# Shaping an antibody against a lipoyl-binding domain

The surface covered by this antibody was a patchwork of strands, loops and a short helical stretch, where hydrophobic side chains lay among acidic groups and exposed backbone. It belonged to a lipoyl-binding domain-containing protein from Pseudomonadota, of which the sequence below may represent a single domain.

Target sequence: MADLVVSSGFWVTRMLPEGTVEKWLVADGADVASDDPLVDLRIENQLVRLKSPDTGRLTIFAQQNSIVEPGTVVARVSHA

Starting antibody variable domains: VH: EVQLQQSGPVLVKPGASVKISCKASGYDFTKGSIHWVRQSNGKSLEWIGRIIVNSDYTSYKHNFKDKASLTVDKSSSTAYMELHSLTSEDSAVYYCARFSFGYWGQGTTLTVSS VL: QAVVTQESALTTSPGETVTLTCRSSTGAITEDDVVNWVQEKPDHLFTGLIAGTRVPIPGVPARFSGSLIGDKAALTITGAQTEDEAIYFCALLYNSLWVFGGGTKLTVL

Backbone model:
């Protein structure tokens, strides 16, 4: 089991450290492999793509248009 | 202007339950998360849990899993924490907070006294 | 479970640089971790200072910065001011749950 966590390193300016979930590339409940691209975030006018931390079944916690912040857990990948 | 307005102070007897509210304004409540934190007599802070508003996903620190229940009412932009089976050790000031603990409610004092 | 440790108290003087630290019982704090810093002033006035280890929250004075120093997270106040006298908490994300440190009481004399 591994959580998909928004890294603190994506924010480099003194703007409010928030971003948004722009688009999930894989459906909730799908089987995914390690390093599969899962989600695009919009952070400081840049698109940031997160990849699966493990192989397993995806559970999405933060839906499209959700606000993300450093440390937001956006999803979990669970072993079957 | 982001504001988190909490319900007023509460005095209850041991064994009671209480529901504390946190009304949000100044941002889109449905897109964020609400965290709950308490400060016991002294200076220590304890994170209780969080709710992701648009999914109703909750997570709790292990010692609060049977103590606290987090909910939201999206139509009123209000988050709630219900505390169960209260004892005097639950007497504290309870806070809601959002966005990396950047913005805090004013606190709700809970006194559990026989 | 994780225990997060901070200095109990520090004293500084106006204009001095002071560094507060935040240590995890579970190992070194690295760039893969998330640490937030919060200030408590009298009458339970809480405000966030740093999100995600390094990022100042908008409106926070530029003298506040977050970093990693060795195995610890750090909050540095460059040119401390008398109004910076407060209690400072760090919060570490551990196993997707937040853990607060015990807080550091900063005195500015």
């Amino acid at each position: 089991m591994a959580d998909l966590v928004v890294s603190s390193g994506f924010w480099v300016t003194r703007m409010l450290p928030e971003g948004t979930v722009e688009k999930w590339l894989v459906a909730d409940g799908a089987d995914v492999a390690s390093d599969d691209p899962l989600v695009d975030l919009r952070i400081e006018n840049q698109l940031v793509r997160l990849k699966s931390p493990d192989t397993g079944r995806l559970t999405i916690f933060a839906q499209q248009n959700s606000i993300v912040e450093p440390g937001t857990v956006v999803a979990r990948v669970s072993h079957a | 202007e982001v504001q988190l307005q909490q319900s007023g102070p509460v005095l209850v007897k041991p064994g009671a339950s209480v529901k504390i509210s946190c009304k949000a304004s100044g941002y889109d409540f449905t897109k964020g998360s609400i965290h709950w934190v308490r400060q016991s007599n002294g200076k220590s802070l304890e994170w209780i849990g969080r709710i992701i508003v648009n999914s109703d996903y909750t997570s709790y620190k292990h010692n609060f899993k049977d103590k606290a229940s987090l909910t939201v009412d999206k139509s009123s932009s209000t988050a709630y924490m219900e505390l169960h089976s209260l004892t005097s050790e639950d007497s504290a000031v309870y806070y809601c907070a959002r966005f990396s603990f950047g913005y805090w409610g004013q606190g709700t004092t809970l006194t559990v006294s026989s | 479970q994780a225990v997060v440790t901070q200095e109990s108290a520090l004293t500084t003087s106006p204009g001095e640089t002071v560094t507060l630290t935040c240590r995890s019982s579970t190992g070194a704090i690295t760039e893969d971790d998330v640490v937030n810093w919060v200030q408590e002033k009298p009458d339970h006035l809480f405000t966030g200072l740093i999100a995600g280890t390094r990022v100042p929250i908008p409106g926070v004075p530029a003298r506040f910065s977050g970093s990693l120093i060795g195995d610890k997270a750090a909050l540095t106040i460059t040119g401390a001011q008398t109004e910076d006298e407060a209690i400072y908490f760090c919060a570490l994300l551990y196993n997707s749950l937040w853990v607060f440190g015990g807080g550091t009481k900063l005195t500015v004399l």

All structures and outcomes described here were computed predictions, untested by experiment. The prefixes H: and L: mark the antibody's heavy and light chains, and target residues have no prefix. Numbering runs sequentially along each chain.

At the start, the heavy chain's complementarity-determining regions (CDRs) lay mainly over the target from Phe61 to Glu69. The light chain reached Asp3, the region from Trp11 to Pro17, and Pro70 and Gly71. Each step made one replacement in the running best and was compared with it.

## CDR-H2 beside Phe61 and Val73

The first step, H:p.Ile52Tyr in CDR-H2, scored far above the starting design. Isoleucine had rested against Phe61. Tyrosine kept that contact and added a hydrogen bond to the backbone of Val73, probably because its longer side chain could cover a hydrophobic surface while delivering a hydroxyl beyond it. Elsewhere, H:Arg98 gained a salt bridge with Glu18, while H:Phe99 lost contact with Pro17 and Glu18. The tyrosine was carried forward.

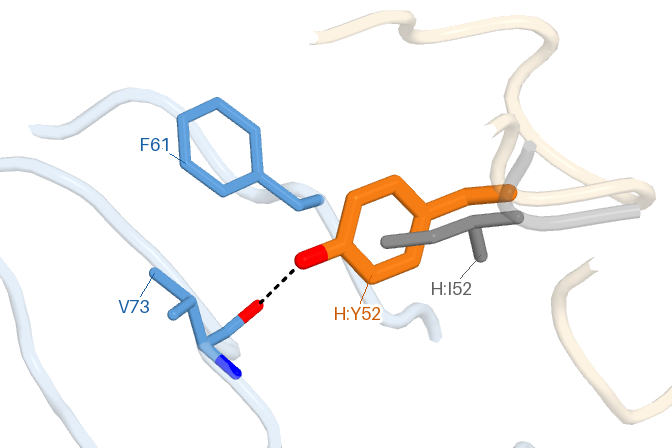
H:p.Ile52Tyr with Phe61 and Val73, showing the old side chain in gray, the new one in orange and target residues in blue. Here and below, any dashes link polar atoms that lie close in one sampled model; the text follows the consensus of the predictions, so the two can differ.

At the same position, H:p.Tyr52Phe scored below the running best. Phenylalanine lay against Phe61 and Val73 but had no hydroxyl for the backbone hydrogen bond. Nearby, H:Asn54 switched its hydrogen bond from Ser66 to Gln63. Since tyrosine outscored both isoleucine and phenylalanine, its hydroxyl appeared to supply something that hydrophobic contact alone could not. H:Tyr52 stayed.

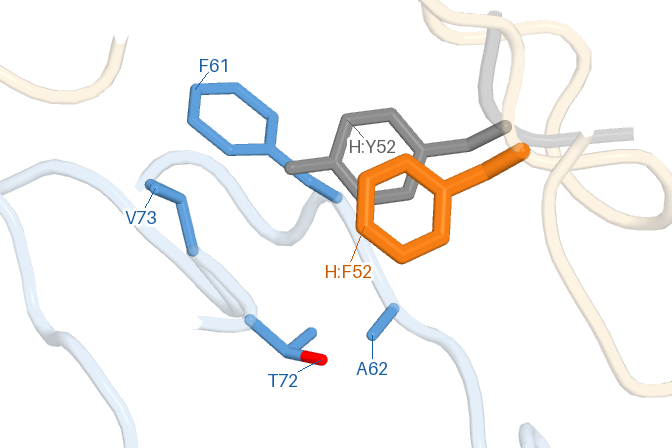
H:p.Tyr52Phe among target residues Phe61, Ala62, Thr72 and Val73.

## The light-chain loops

In CDR-L2, L:p.Pro56Leu scored about level with the running best and was not adopted. Proline had only grazed Arg14 and Pro17, and leucine merely brushed Arg14. With so little target surface in reach, a larger hydrophobic side chain presumably had little to bury.

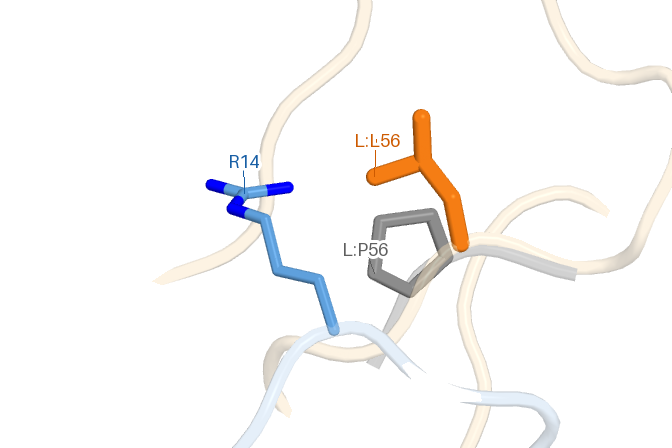
L:p.Pro56Leu beside target residue Arg14.

The CDR-L1 replacement L:p.Asp33Thr scored above the running best and was kept. The aspartate's backbone had formed a hydrogen bond with Ser8, whereas threonine made only glancing contact there, so the local contacts did not explain the gain. Farther away, H:Tyr52 settled against Val73, H:Ser100 against Glu69 and L:Arg54 against Arg14. Removing a negative charge or adding a branched side chain may have subtly changed how the antibody sat.

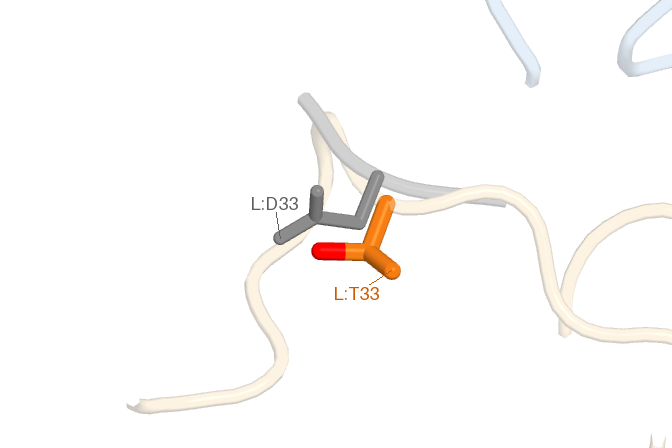
L:p.Asp33Thr, with no target residue near enough to be drawn.

With L:p.Leu93Phe in CDR-L3, the design scored far below the running best. Leucine had lain against Gly71, and the larger ring reached Val5 and Val73 as well. The heavy chain, however, lost the salt bridge from H:Arg98 to Glu18 and its contacts from H:Asn54 to Gln63 and H:Tyr57 to Thr59. Extra bulk over a glycine, where partners can approach closely, may have displaced the rest of the interface. Leucine was retained.

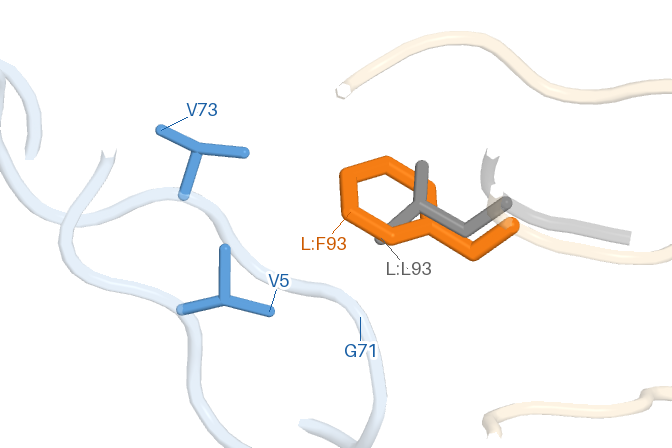
L:p.Leu93Phe with target residues Val5, Gly71 and Val73.

Back in CDR-L2, L:p.Pro58Ile scored below the running best and was set aside. Proline had touched both Leu16 and Pro17, but isoleucine reached only Leu16. The compact proline ring probably fitted this patch better, and its restraint on the backbone may also have helped to hold the loop in shape.

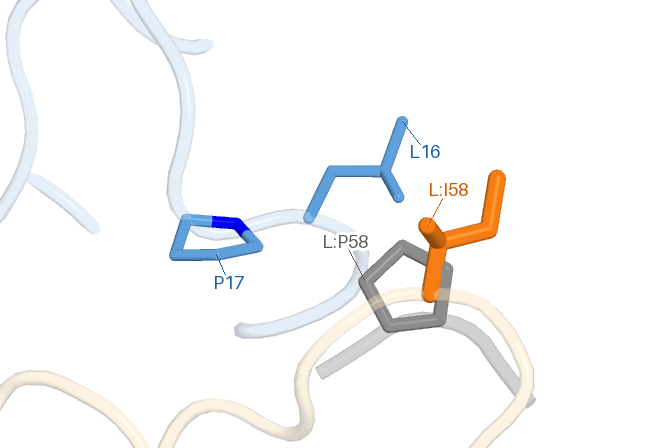
L:p.Pro58Ile beside target residues Leu16 and Pro17.

The next step, L:p.Ser96Gly in CDR-L3, scored far below the running best. Serine had formed a hydrogen bond with Asp3 and nestled against both Asp3 and Val73. Glycine, lacking a side chain, scarcely reached either, and CDR-L2 also lost contacts with Arg14. The missing hydroxyl was a likely cause, perhaps compounded by a more flexible loop. Serine remained.

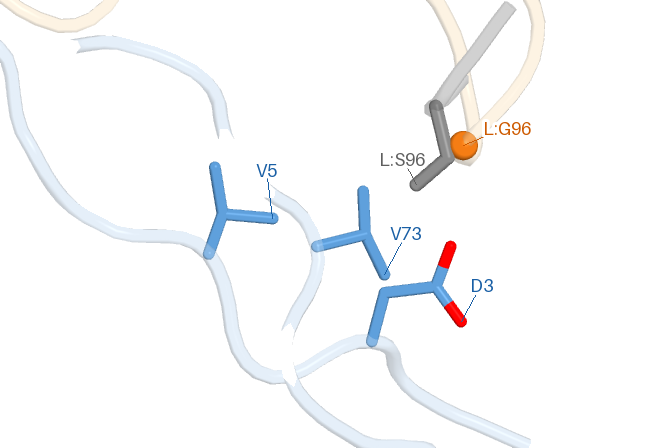
L:p.Ser96Gly with target residues Asp3, Val5 and Val73.

## The heavy-chain loops from Phe61 to Thr72

In CDR-H3, H:p.Phe99Trp scored below the running best and was dropped. Phenylalanine had lain against Ile67 and Glu69. Tryptophan kept Glu69 but exchanged Ile67 for Glu18, and the salt bridge between H:Arg98 and Glu18 disappeared. The larger ring seemed to trade a suitable hydrophobic partner for a charged one while disturbing its own neighbors.

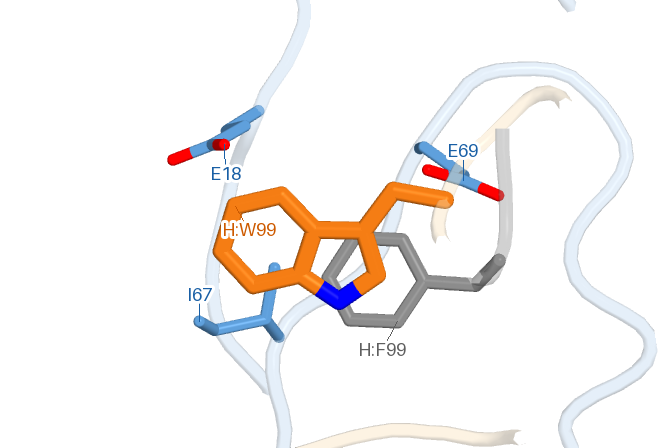
H:p.Phe99Trp among target residues Glu18, Ile67 and Glu69.

The design carrying H:p.Lys31His in CDR-H1 scored below the running best. The hydrogen bond between this residue's backbone and that of Ile67 survived, but histidine leaned on Asn65 and Ser66 where lysine had leaned on Ile67. H:Phe99 also shifted from Ile67 toward Leu16, Pro17 and Glu18, and H:Arg98 lost its salt bridge. Poorer coverage of the hydrophobic Ile67 may have outweighed the new contacts. Lysine was kept.

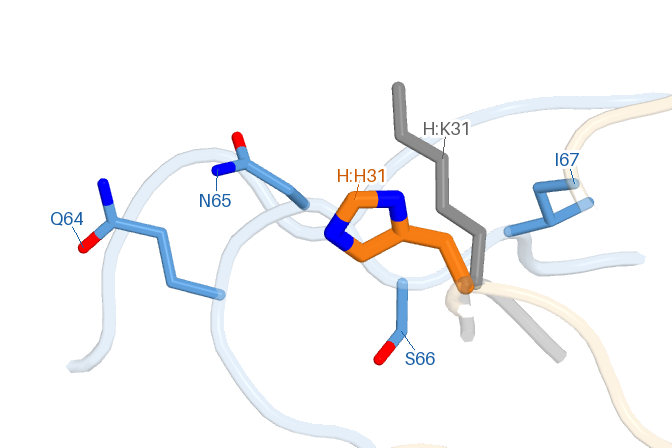
H:p.Lys31His with target residues Gln64, Asn65, Ser66 and Ile67.

In CDR-H2, H:p.Ser55Ile scored far below the running best and was discarded. Serine had formed a hydrogen bond with the backbone of Phe61 and touched Gln63. Isoleucine touched both residues but could not supply that bond, and its neighbors H:Tyr52, H:Asn54 and H:Tyr57 lost contact with Val73, Gln63 and Thr59, respectively. A new salt bridge from H:Arg98 to Glu69 did not compensate. The site apparently suited a small polar group better than a bulky nonpolar one.

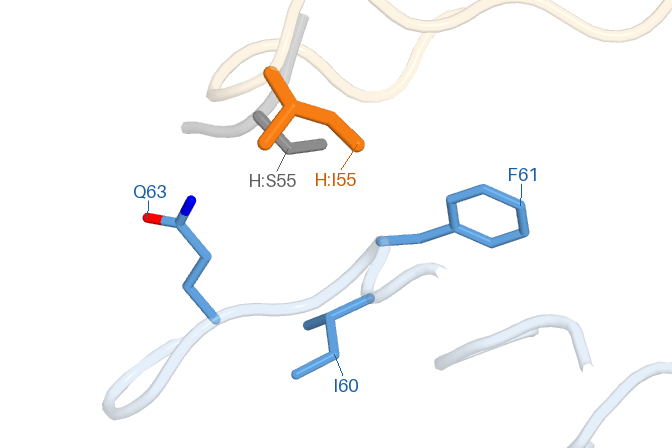
H:p.Ser55Ile beside target residues Ile60, Phe61 and Gln63.

The CDR-H1 replacement H:p.Ser33Arg scored above the running best. Serine had made no lasting contact with the target. Arginine formed a salt bridge with Glu69 and hydrogen bonds with Thr72 and the backbone of Ile67, while also resting against Thr72. Its length and positively charged tip probably let it reach an acidic, polar site that serine could not. The gain came despite loss of the salt bridge from H:Arg98 to Glu18, and H:Arg33 was carried forward.

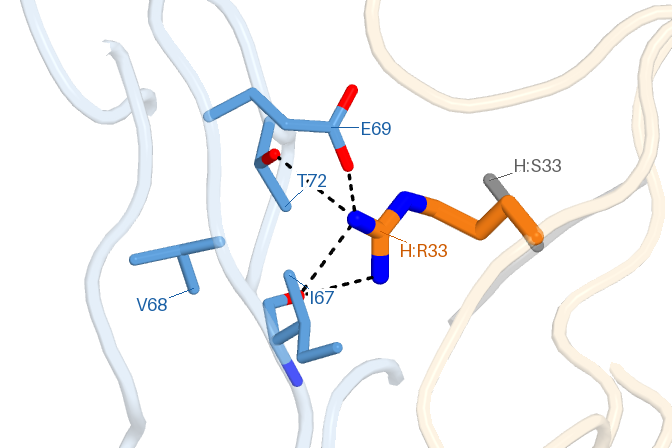
H:p.Ser33Arg among target residues Ile67, Val68, Glu69 and Thr72.

## The target's amino-terminal segment and the Glu69 loop

In CDR-L1, L:p.Asp32Phe scored about the same as the running best and was not taken up. Aspartate had formed a hydrogen bond with Ser7, whereas phenylalanine found no consistent partner. That bond seemed to contribute little, as is common when water can satisfy the same polar groups, although a new contact between L:Pro56 and Arg14 may have offset its loss.

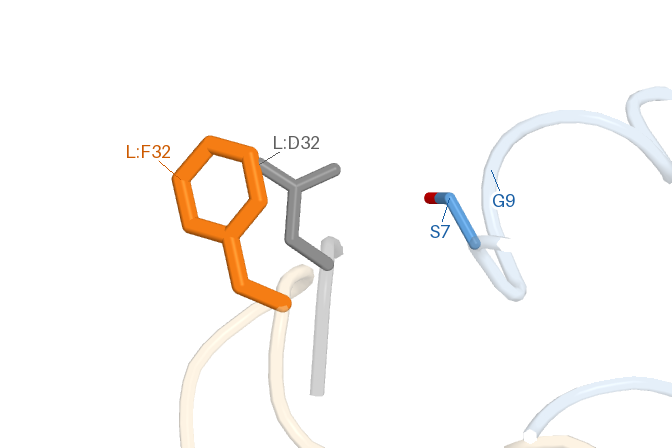
L:p.Asp32Phe with target residues Ser7 and Gly9.

The step H:p.Ser100Gly in CDR-H3 left the score essentially unchanged. Serine had engaged Glu69 through both its backbone and its hydroxyl, and glycine preserved the backbone hydrogen bond. Meanwhile, L:Val34 gained contact with Ser7 and L:Trp98 with Gly71. The hydroxyl appeared dispensable, perhaps because H:Arg33 also paired with Glu69. The running best kept its serine.

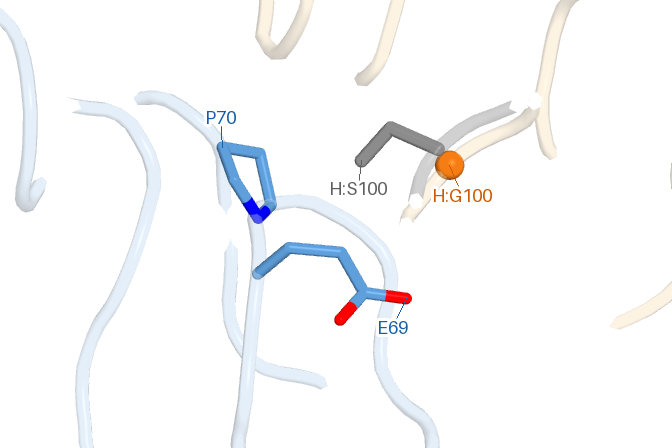
H:p.Ser100Gly beside target residues Glu69 and Pro70.

With L:p.Ser96Arg in CDR-L3, the design scored far below the running best. Arginine replaced serine's hydrogen bond to Asp3 with a salt bridge and lay against Asp3 and Val73. However, the hydrogen bonds from L:Asp32 to Ser7 and from the L:Thr33 backbone to Ser8, both present in the running best, were lost as the L:Glu31 backbone took up Ser8. Together with the glycine result, this suggested a site that needed a polar side chain but had little room for a long one. Serine stayed.

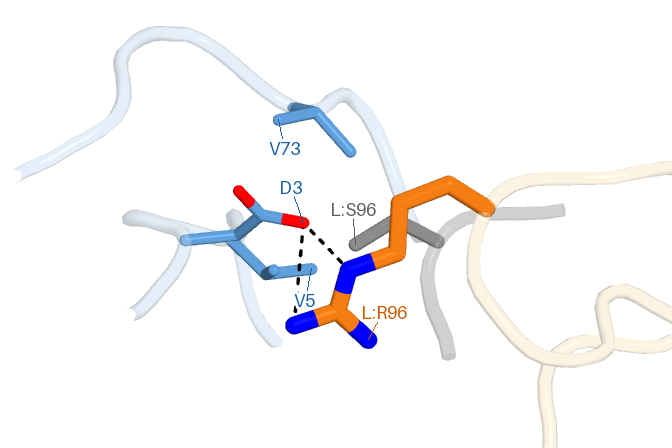
L:p.Ser96Arg with target residues Asp3, Val5 and Val73.

## Between Pro17 and Glu69

In CDR-H3, H:p.Phe99Ala scored on a par with the running best and was not adopted. Phenylalanine had spanned Pro17, Glu18, Ile67 and Glu69, while alanine only skimmed Glu69. The backbone hydrogen bond from H:Ser100 to Glu69 vanished too. The contacts did not explain why these losses cost so little. Excess bulk here may have mattered more than missing bulk, though tryptophan had been tried before H:Arg33 was present.

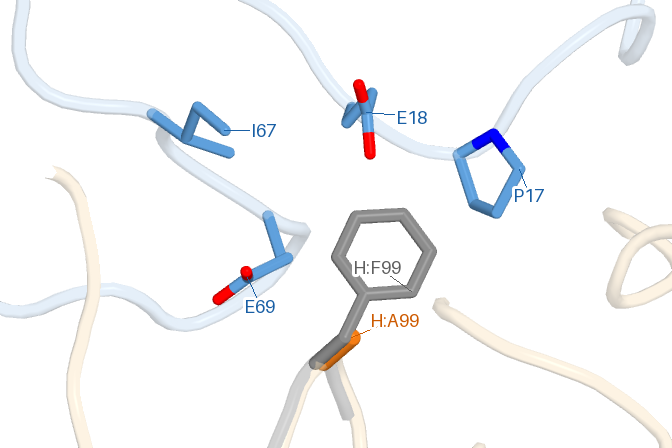
H:p.Phe99Ala among target residues Pro17, Glu18, Ile67 and Glu69.

The framework replacement L:p.Ala51Tyr scored below the running best. Alanine had touched Pro17, and tyrosine extended to Glu69 and Pro70 as well, forming a hydrogen bond with Glu69. Although H:Arg98 regained its salt bridge, H:Phe99 lost Pro17 and Glu18, and L:Asp32 lost its bond to Ser7. The ring may have crowded the region where both antibody chains met the target. Alanine was retained.

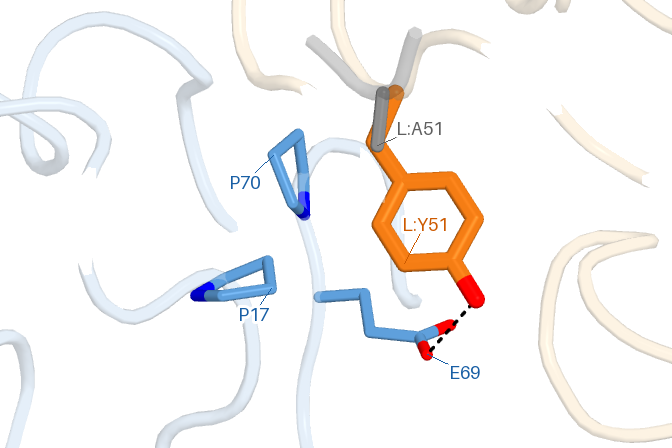
L:p.Ala51Tyr with target residues Pro17, Glu69 and Pro70.

## CDR-H2 beside Phe61 and Arg76

In CDR-H2, H:p.Tyr57Trp scored about level with the running best. Both rings rested on Phe61. Tyrosine had formed a hydrogen bond with Arg76, whereas tryptophan bonded to the backbone of Ile60 and touched Thr59, and H:Asn54 lost contact with Gln63. The exchange seemed roughly even, and tyrosine stayed in place.

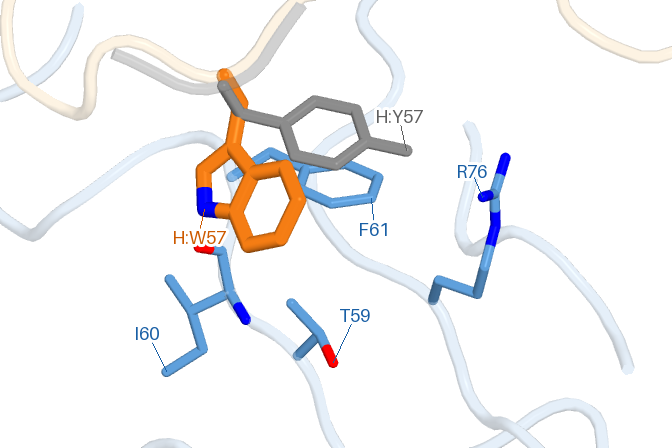
H:p.Tyr57Trp among target residues Thr59, Ile60, Phe61 and Arg76.

## The interface as a whole

The best design overall carried H:p.Ser33Arg/H:p.Ile52Tyr/L:p.Asp33Thr. It scored far above the starting antibody, and its interface was predicted with confidence.

Final antibody sequence: VH: EVQLQQSGPVLVKPGASVKISCKASGYDFTKGRIHWVRQSNGKSLEWIGRIYVNSDYTSYKHNFKDKASLTVDKSSSTAYMELHSLTSEDSAVYYCARFSFGYWGQGTTLTVSS VL: QAVVTQESALTTSPGETVTLTCRSSTGAITEDTVVNWVQEKPDHLFTGLIAGTRVPIPGVPARFSGSLIGDKAALTITGAQTEDEAIYFCALLYNSLWVFGGGTKLTVL

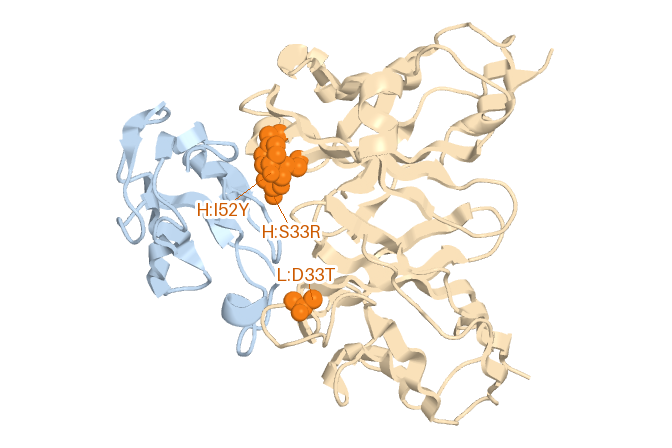
The whole final complex, with the target in pale blue, the antibody in pale orange and side chains that differ from the start as orange spheres.

The predictions favored a binder that combined hydrophobic contact with well-placed polar groups, especially those reaching the target's backbone. H:Tyr52 offered a ring to Phe61 and a hydroxyl to the backbone of Val73, while H:Arg33 extended a positive charge to Glu69 and hydrogen bonds to Ile67 and Thr72. Small hydroxyl-bearing side chains were strongly preferred at H:Ser55, facing the Phe61 backbone, and at L:Ser96, facing Asp3. L:Thr33 was favored over aspartate for less clear reasons, and H:Lys31 and L:Pro58 suited the surfaces at Ile67 and at Leu16 and Pro17 better than the alternatives tried.

The models tolerated the replacements tried at L:Asp32, L:Pro56, H:Tyr57 and H:Ser100, as well as alanine in place of H:Phe99. They disfavored removing the hydroxyls of H:Tyr52, H:Ser55 and L:Ser96, and adding bulk at L:Ala51, L:Leu93, L:Ser96 or H:Phe99, even when the larger side chain made new contacts of its own.